# Substitutions in a minibinder against YncA

The target was the L-amino acid N-acyltransferase YncA from Shewanella.

Target sequence: MLIRAATAHDAEFLWELRHQAIVTGCRGHYSPAVLSRWTEDPMPVGFEDLVSAGFYVLELQHEILACGQLDQPNCKLEALFVQPKVMGKGYGRLMLQYLERQAKACNIHHLSLESSLNAAPFYQHCGWQSLGHSRYHSPKGMALDCILMEKNL

Starting binder sequence: SRLVAEIEAGLAGWERDVTQPDADPDEVLRRYREFDAMLARGDPSDPEVRRLRRRVKRAYRLLLIRAYGLF

Predicted structure:
Amino acid sequence: MLIRAATAHDAEFLWELRHQAIVTGCRGHYSPAVLSRWTEDPMPVGFEDLVSAGFYVLELQHEILACGQLDQPNCKLEALFVQPKVMGKGYGRLMLQYLERQAKACNIHHLSLESSLNAAPFYQHCGWQSLGHSRYHSPKGMALDCILMEKNL
Amino acid sequence: SRLVAEIEAGLAGWERDVTQPDADPDEVLRRYREFDAMLARGDPSDPEVRRLRRRVKRAYRLLLIRAYGLF
Repeated sequence: MLIRAATAHDAEFLWELRHQAIVTGCRGHYSPAVLSRWTEDPMPVGFEDLVSAGFYVLELQHEILACGQLDQPNCKLEALFVQPKVMGKGYGRLMLQYLERQAKACNIHHLSLESSLNAAPFYQHCGWQSLGHSRYHSPKGMALDCILMEKNL
Repeated sequence: SRLVAEIEAGLAGWERDVTQPDADPDEVLRRYREFDAMLARGDPSDPEVRRLRRRVKRAYRLLLIRAYGLF
């Protein structure tokens, strides 16, 4: 098992991983129309650069099973996605713990994130605390119910 | 330096536009491509060109996270 920084070569795979994680993991917690709107776009211009800026991947035998991003300047975690076929096997926790260690190494002692409705219990089990329901608003006019969460490191 | 001055003239306005709640991703992308093309004409080892490139890329990365719900 290896956790490494993502590169631009990972971008297409990570865009597809995102799609599969959302449509599978968030099913039953958001309407089909919301899930479609959330995932309908092709990979945007510049996503290669985004994944090169603070994304990490967990690999087993050359297969990427999970990803996540540490946005150091904002002390936030983003884009924690796990392959649906290995959900519930601890890979999300391993990725999250790695990101938390990276944050501590950069002298970050408080982290925040917005959790999808379905993922909040996972974060709580990992020691994150809920600050309550919120709505995530995107410039595309998409509004997603989420749970704002935080953790002291 | 003439290139740097030209980029800086439009950059603060664009960075402000990117942070607006109703920012149009297509218009932000159009301006991003213009800045990226201008920066590509610069010396990649010039500290001023590198600083401006970091500013442009960071603003666009923040838009991408928000526009596509990457959480």

All structures and binding outcomes here were predicted by computer rather than measured.

## Trial 1: I65F

The binder's Ile65, in its third helix, lay against target Leu50 and Glu78 and made a backbone hydrogen bond to Tyr136. With phenylalanine there, the design came out far behind the starting baseline in the prediction. It could not be placed reliably on the target, perhaps because the rigid ring fitted less well than isoleucine.

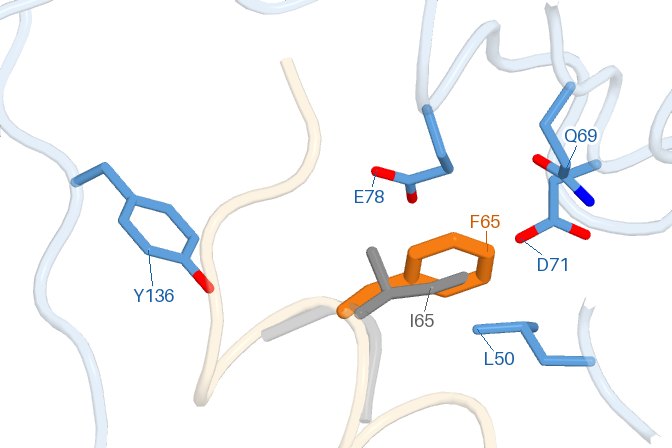
I65F near target Leu50, Glu78 and Tyr136, with the old side chain gray, the new one orange and target residues blue. The close-ups each come from a single predicted structure, whose polar contacts are dashed; only those that persist from model to model count as bonds in the text.

## Trial 2: G69D and L70M

In the binder's C-terminal tail, Gly69 made a backbone hydrogen bond to target Trp38, while Leu70 touched Arg18 and bonded backbone to backbone with Ala79. The pair fell far behind in the prediction. No dependable binding arrangement emerged. A charge beside Trp38 may have been costly, but methionine's effect could not be separated.

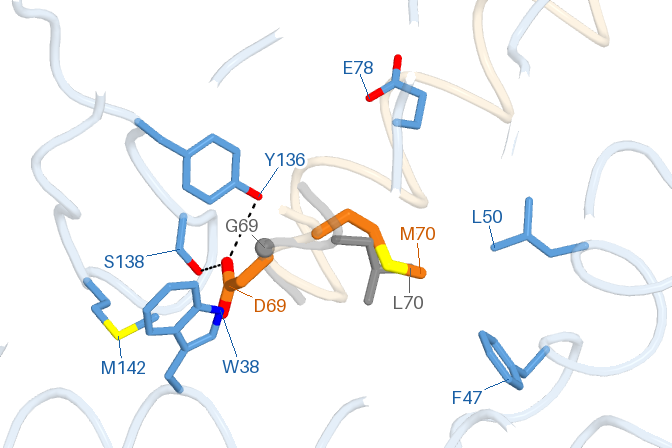
G69D and L70M near target Trp38, Phe47, Leu50 and Tyr136.

## Trial 3: L62I and F71P

The binder's Leu62 only grazed target Asp71 and Asn74, whereas its terminal Phe71 nestled among Trp38, Glu114, Ser115, Ser116, Tyr136, Leu144 and Cys146. The prediction put this variant behind the baseline. Ile62 held no steady contact. Pro71 hydrogen-bonded to target Ser116 but no longer reached Trp38, Tyr136, Leu144 or Cys146. Vacating that largely hydrophobic pocket was the likelier cost, though neither substitution was tested alone.

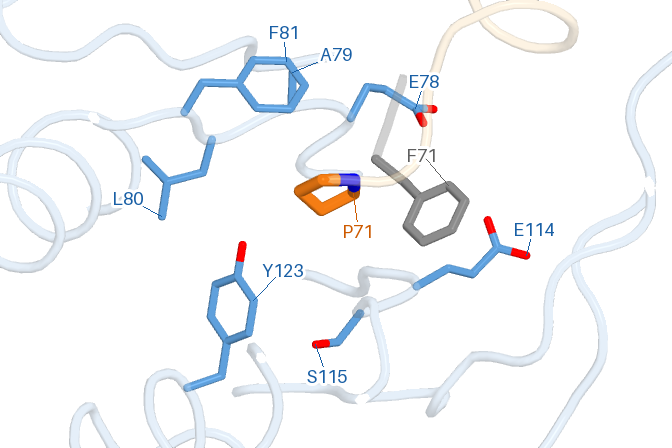
F71P near target Ala79, Leu80, Glu114 and Ser115.

## Trial 4: A23Q

Ala23, in a binder loop, brushed target Pro139. Glutamine came out behind in the prediction. It gained a backbone hydrogen bond with Pro139, while binder Arg66 formed a salt bridge with target Glu114 but approached the like-charged Lys76. These mixed changes did not clearly explain the loss.

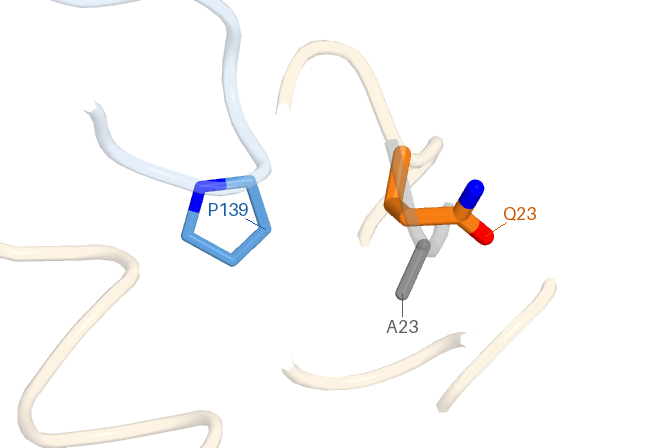
A23Q beside target Pro139.

## Trial 5: G69P

Proline replaced the binder's Gly69, whose backbone bonded to target Trp38. The design came out ahead in the prediction and became the baseline. Pro69 kept that bond, added one to Arg18, and rested against Tyr136, Met142 and Leu144, although binder Ile65 and Tyr68 each lost a backbone bond. The compact, nonpolar ring probably suited these hydrophobic neighbors and may have stiffened the tail.

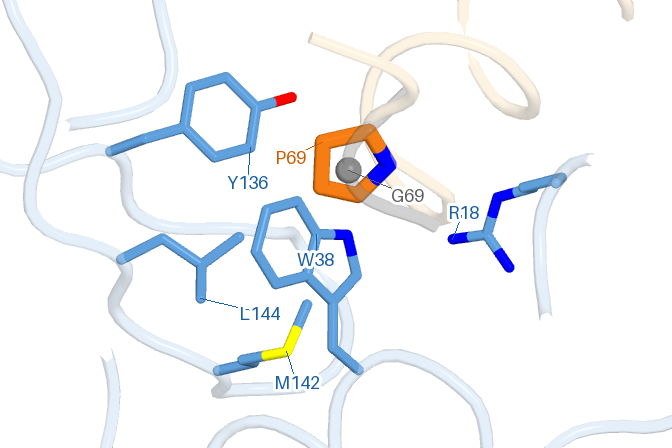
G69P among target Arg18, Trp38, Tyr136, Met142 and Leu144.

## Trial 6: P25L and A67E

The binder's Pro25, in the second helix, touched target Pro139, and Ala67, in the third, touched Lys140. Together the substitutions landed far behind the Pro69 baseline in the prediction. The binder's position became uncertain. Glutamate might have paired with Lys140, but either larger side chain could have crowded this target loop.

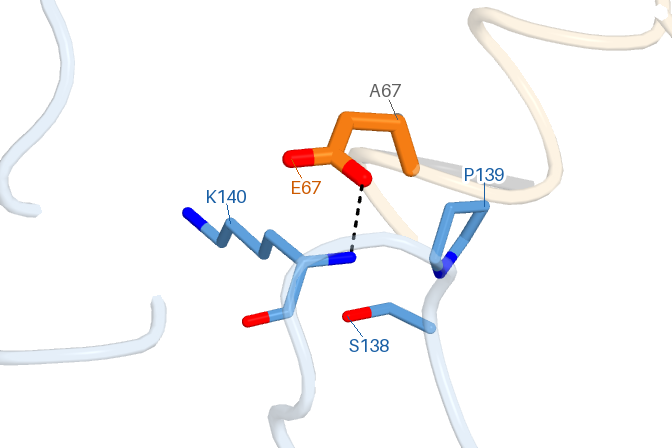
A67E near target Ser138, Pro139 and Lys140.

## Trial 7: A23L and K57Y

The binder's Ala23 skimmed target Pro139, and Lys57, in the third helix, lay against Asp49. In the prediction, this variant finished far behind. No trustworthy complex resulted. Removing a positive charge beside Asp49 was a plausible cause, but Leu23 may have contributed.

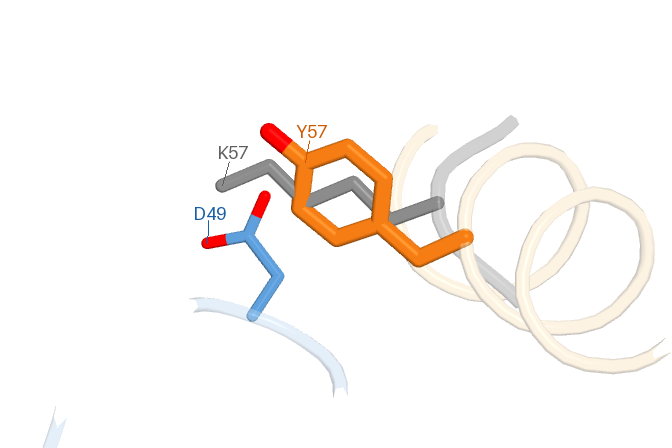
K57Y beside target Asp49.

## Trial 8: A67S and P69W

The binder's Ala67 touched target Lys140, while Pro69 bonded to Arg18 and Trp38 and met Tyr136, Met142 and Leu144. This combination came out far behind in the prediction. Ser67 added a backbone bond to target Ser138. Trp69 occupied the pocket used by binder Phe71, which lost contact with target Trp38 and Tyr136. The two rings seemed to compete for one site, although serine's share remained unknown.

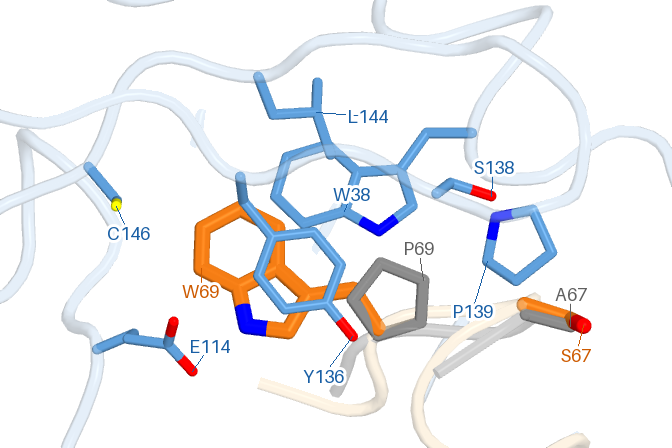
A67S and P69W near target Trp38, Tyr136, Ser138 and Leu144.

## Trial 9: Y60F

Tyr60, in the binder's third helix, leaned on target Val45 and hydrogen-bonded to its backbone. Removing just the hydroxyl left the design far behind in the prediction. Phe60 only grazed Val45 and Gly46, and binder Lys57 lost contact with target Asp49. The hydroxyl's bond probably held the ring against this loop.

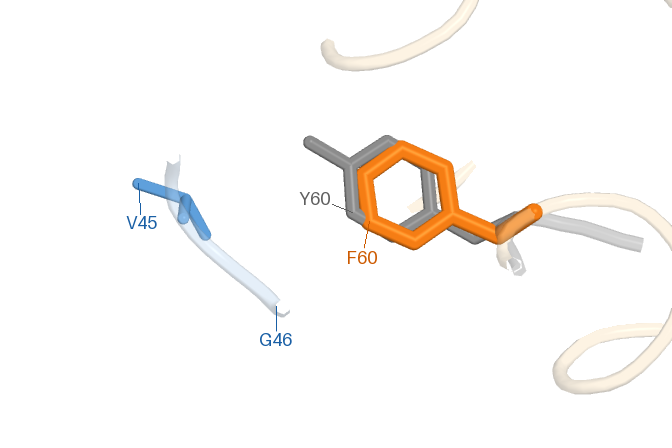
Y60F beside target Val45 and Gly46.

## Trial 10: I65F

In the Pro69 baseline, the binder's Ile65 contacted target Leu50 and Glu78. Phenylalanine again came out behind in the prediction, though less severely. The ring kept both contacts and reached Phe55 and Gln69, while binder Arg61 stopped resting against target Asp49. The extra bulk may have nudged the helix out of place.

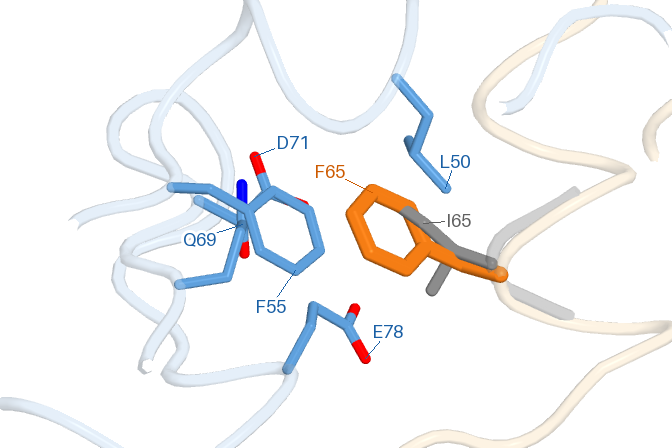
I65F among target Leu50, Phe55, Gln69 and Glu78.

## Trial 11: L63Y and P69G

Leu63, in the binder's third helix, touched target Pro139, and Pro69 bonded to Arg18 and Trp38 while contacting Tyr136, Met142 and Leu144. The prediction placed this pair ahead, making it the new baseline. Tyr63 stayed on Pro139, and Gly69 kept only the Trp38 bond. Binder Ile65 regained its bond to target Tyr136, and binder Arg58 its salt bridge with target Asp71.

With glycine restored, this design differed from the start only by L63Y, so tyrosine accounted for the net gain. Aromatic rings often stack well on proline, a possible explanation here.

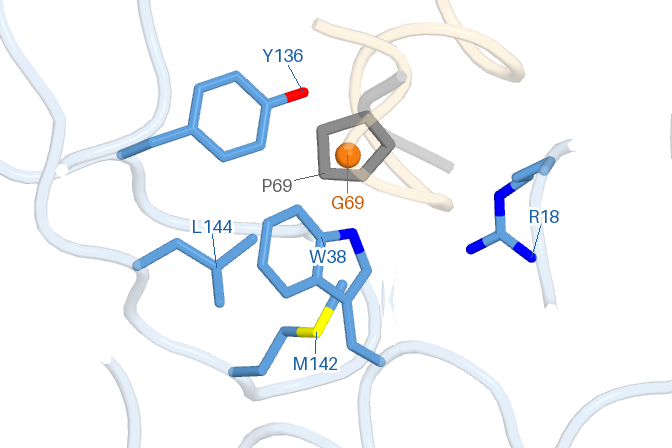
P69G near target Arg18, Trp38, Tyr136, Met142 and Leu144.

## Trial 12: R66E and G69E

The binder's Arg66, late in the third helix, lay against target Tyr136 and bonded to it through the backbone, while Gly69 bonded to Trp38. The glutamates came out far behind the Tyr63 baseline in the prediction. No convincing placement was found. Added negative charge near target Glu114 and the hydrophobic pocket may have been responsible, through either substitution or both.

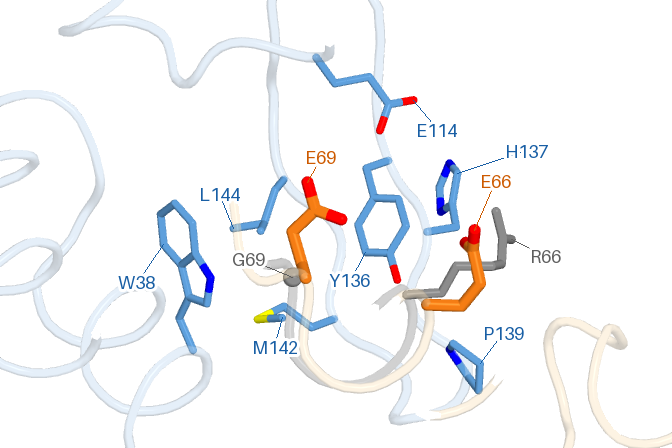
R66E and G69E near target Trp38, Glu114, Tyr136 and Met142.

## Trial 13: L62I and I65F

The binder's Leu62 brushed target Asp71 and Asn74, and Ile65 contacted Leu50 and Glu78 while bonding to Tyr136. This design ended up behind in the prediction. Ile62 had no lasting contact, Phe65 added Phe55 and Gln69, and binder Arg58 lost its hold on target Asp71 and Pro73. The result fitted the earlier I65F losses, though Ile62 could have shared the cost.

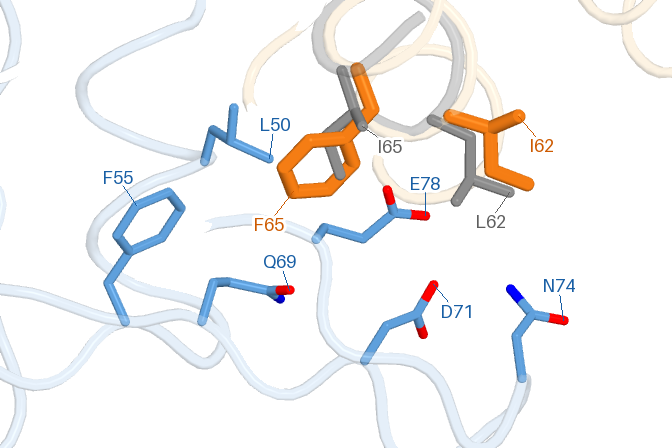
L62I and I65F near target Leu50, Phe55, Asp71 and Asn74.

## Trial 14: L70K

The binder's Leu70 rested on target Arg18 and bonded backbone to backbone with Ala79. Lysine put the design far behind in the prediction. Lys70 formed salt bridges with target Glu78 and Glu114, but came close to Lys76 and gave up both original contacts. Binder Arg58 also lost its salt bridge. The new charge pairs apparently could not offset the repulsion and the lost anchoring.

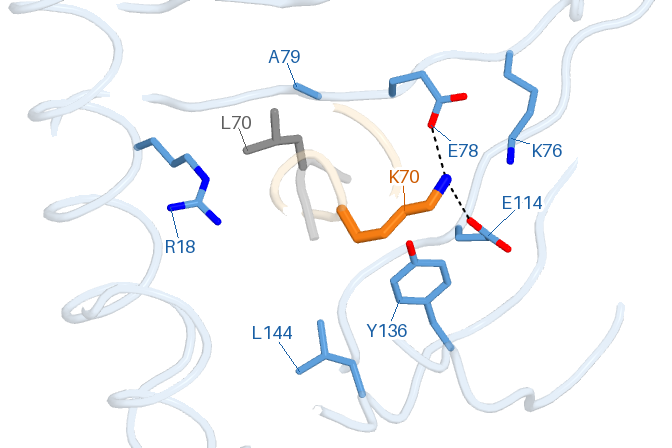
L70K near target Arg18, Lys76, Glu78, Ala79 and Glu114.

## Trial 15: R66Y

The binder's Arg66 touched target Tyr136 and made a backbone hydrogen bond to it. Tyrosine came out behind in the prediction. Both interactions survived, so the contacts did not explain the difference.

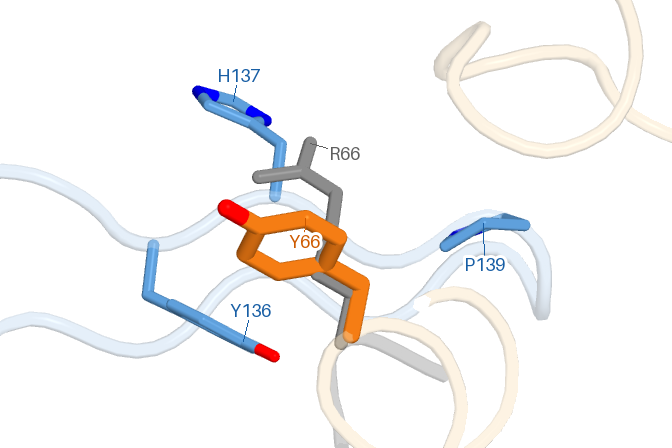
R66Y near target Tyr136, His137 and Pro139.

## Trial 16: R61Y and Y63W

Arg61, in the binder's third helix, formed a salt bridge with target Asp49 and touched Leu50 and Ala53, while Tyr63 lay on Pro139. The prediction left this variant behind the baseline. Tyr61 touched the same residues but could not form a salt bridge, and binder Lys57 also lost its bridge to Asp49. Trp63 made only glancing contact with Pro139. Either weakened patch could have explained the loss.

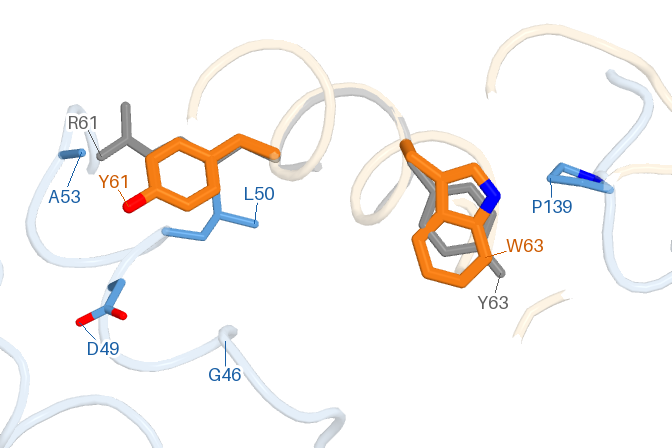
R61Y and Y63W near target Asp49, Leu50, Ala53 and Pro139.

## The final design

The best design came from trial 11 and differed from the start only by L63Y. It came out far ahead of the start in the prediction, with a confidently modelled interface.

Final binder sequence: SRLVAEIEAGLAGWERDVTQPDADPDEVLRRYREFDAMLARGDPSDPEVRRLRRRVKRAYRLYLIRAYGLF

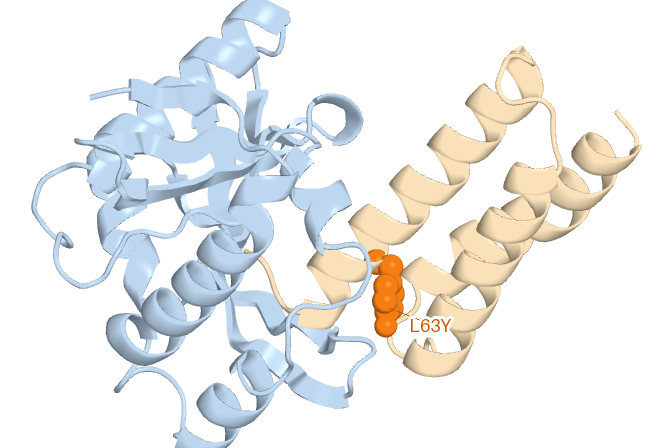
The final complex, with the target pale blue, the binder pale orange and the side chain changed from the start shown as orange spheres.

## What the predictions favored against YncA

The binder's third helix and tail carried most of the modelled interface. In the helix, the predictions favored Tyr60 with its hydroxyl bonded to target Val45, Tyr63 against target Pro139, isoleucine over phenylalanine at 65, and arginine over tyrosine at 66. The best design also paired binder Lys57 and Arg61 with target Asp49, and binder Arg58 with target Asp71, suggesting a need for positive charge there. Binder Leu64 and Tyr68 made broad contacts but were never varied.

In the tail, the predictions favored a compact residue at 69, leucine over lysine at 70, and Phe71 in the pocket lined by target Trp38, Tyr136, Leu144 and Cys146. Proline beat glycine at 69 alongside Leu63 but was never tried with Tyr63.

The predictions argued against removing the Tyr60 hydroxyl or placing glutamine at 23. More tentatively, since these came from paired substitutions, they disfavored acidic or bulky residues at 69 and proline at 71. Extra contacts often accompanied a poorer prediction, especially when existing anchors were lost.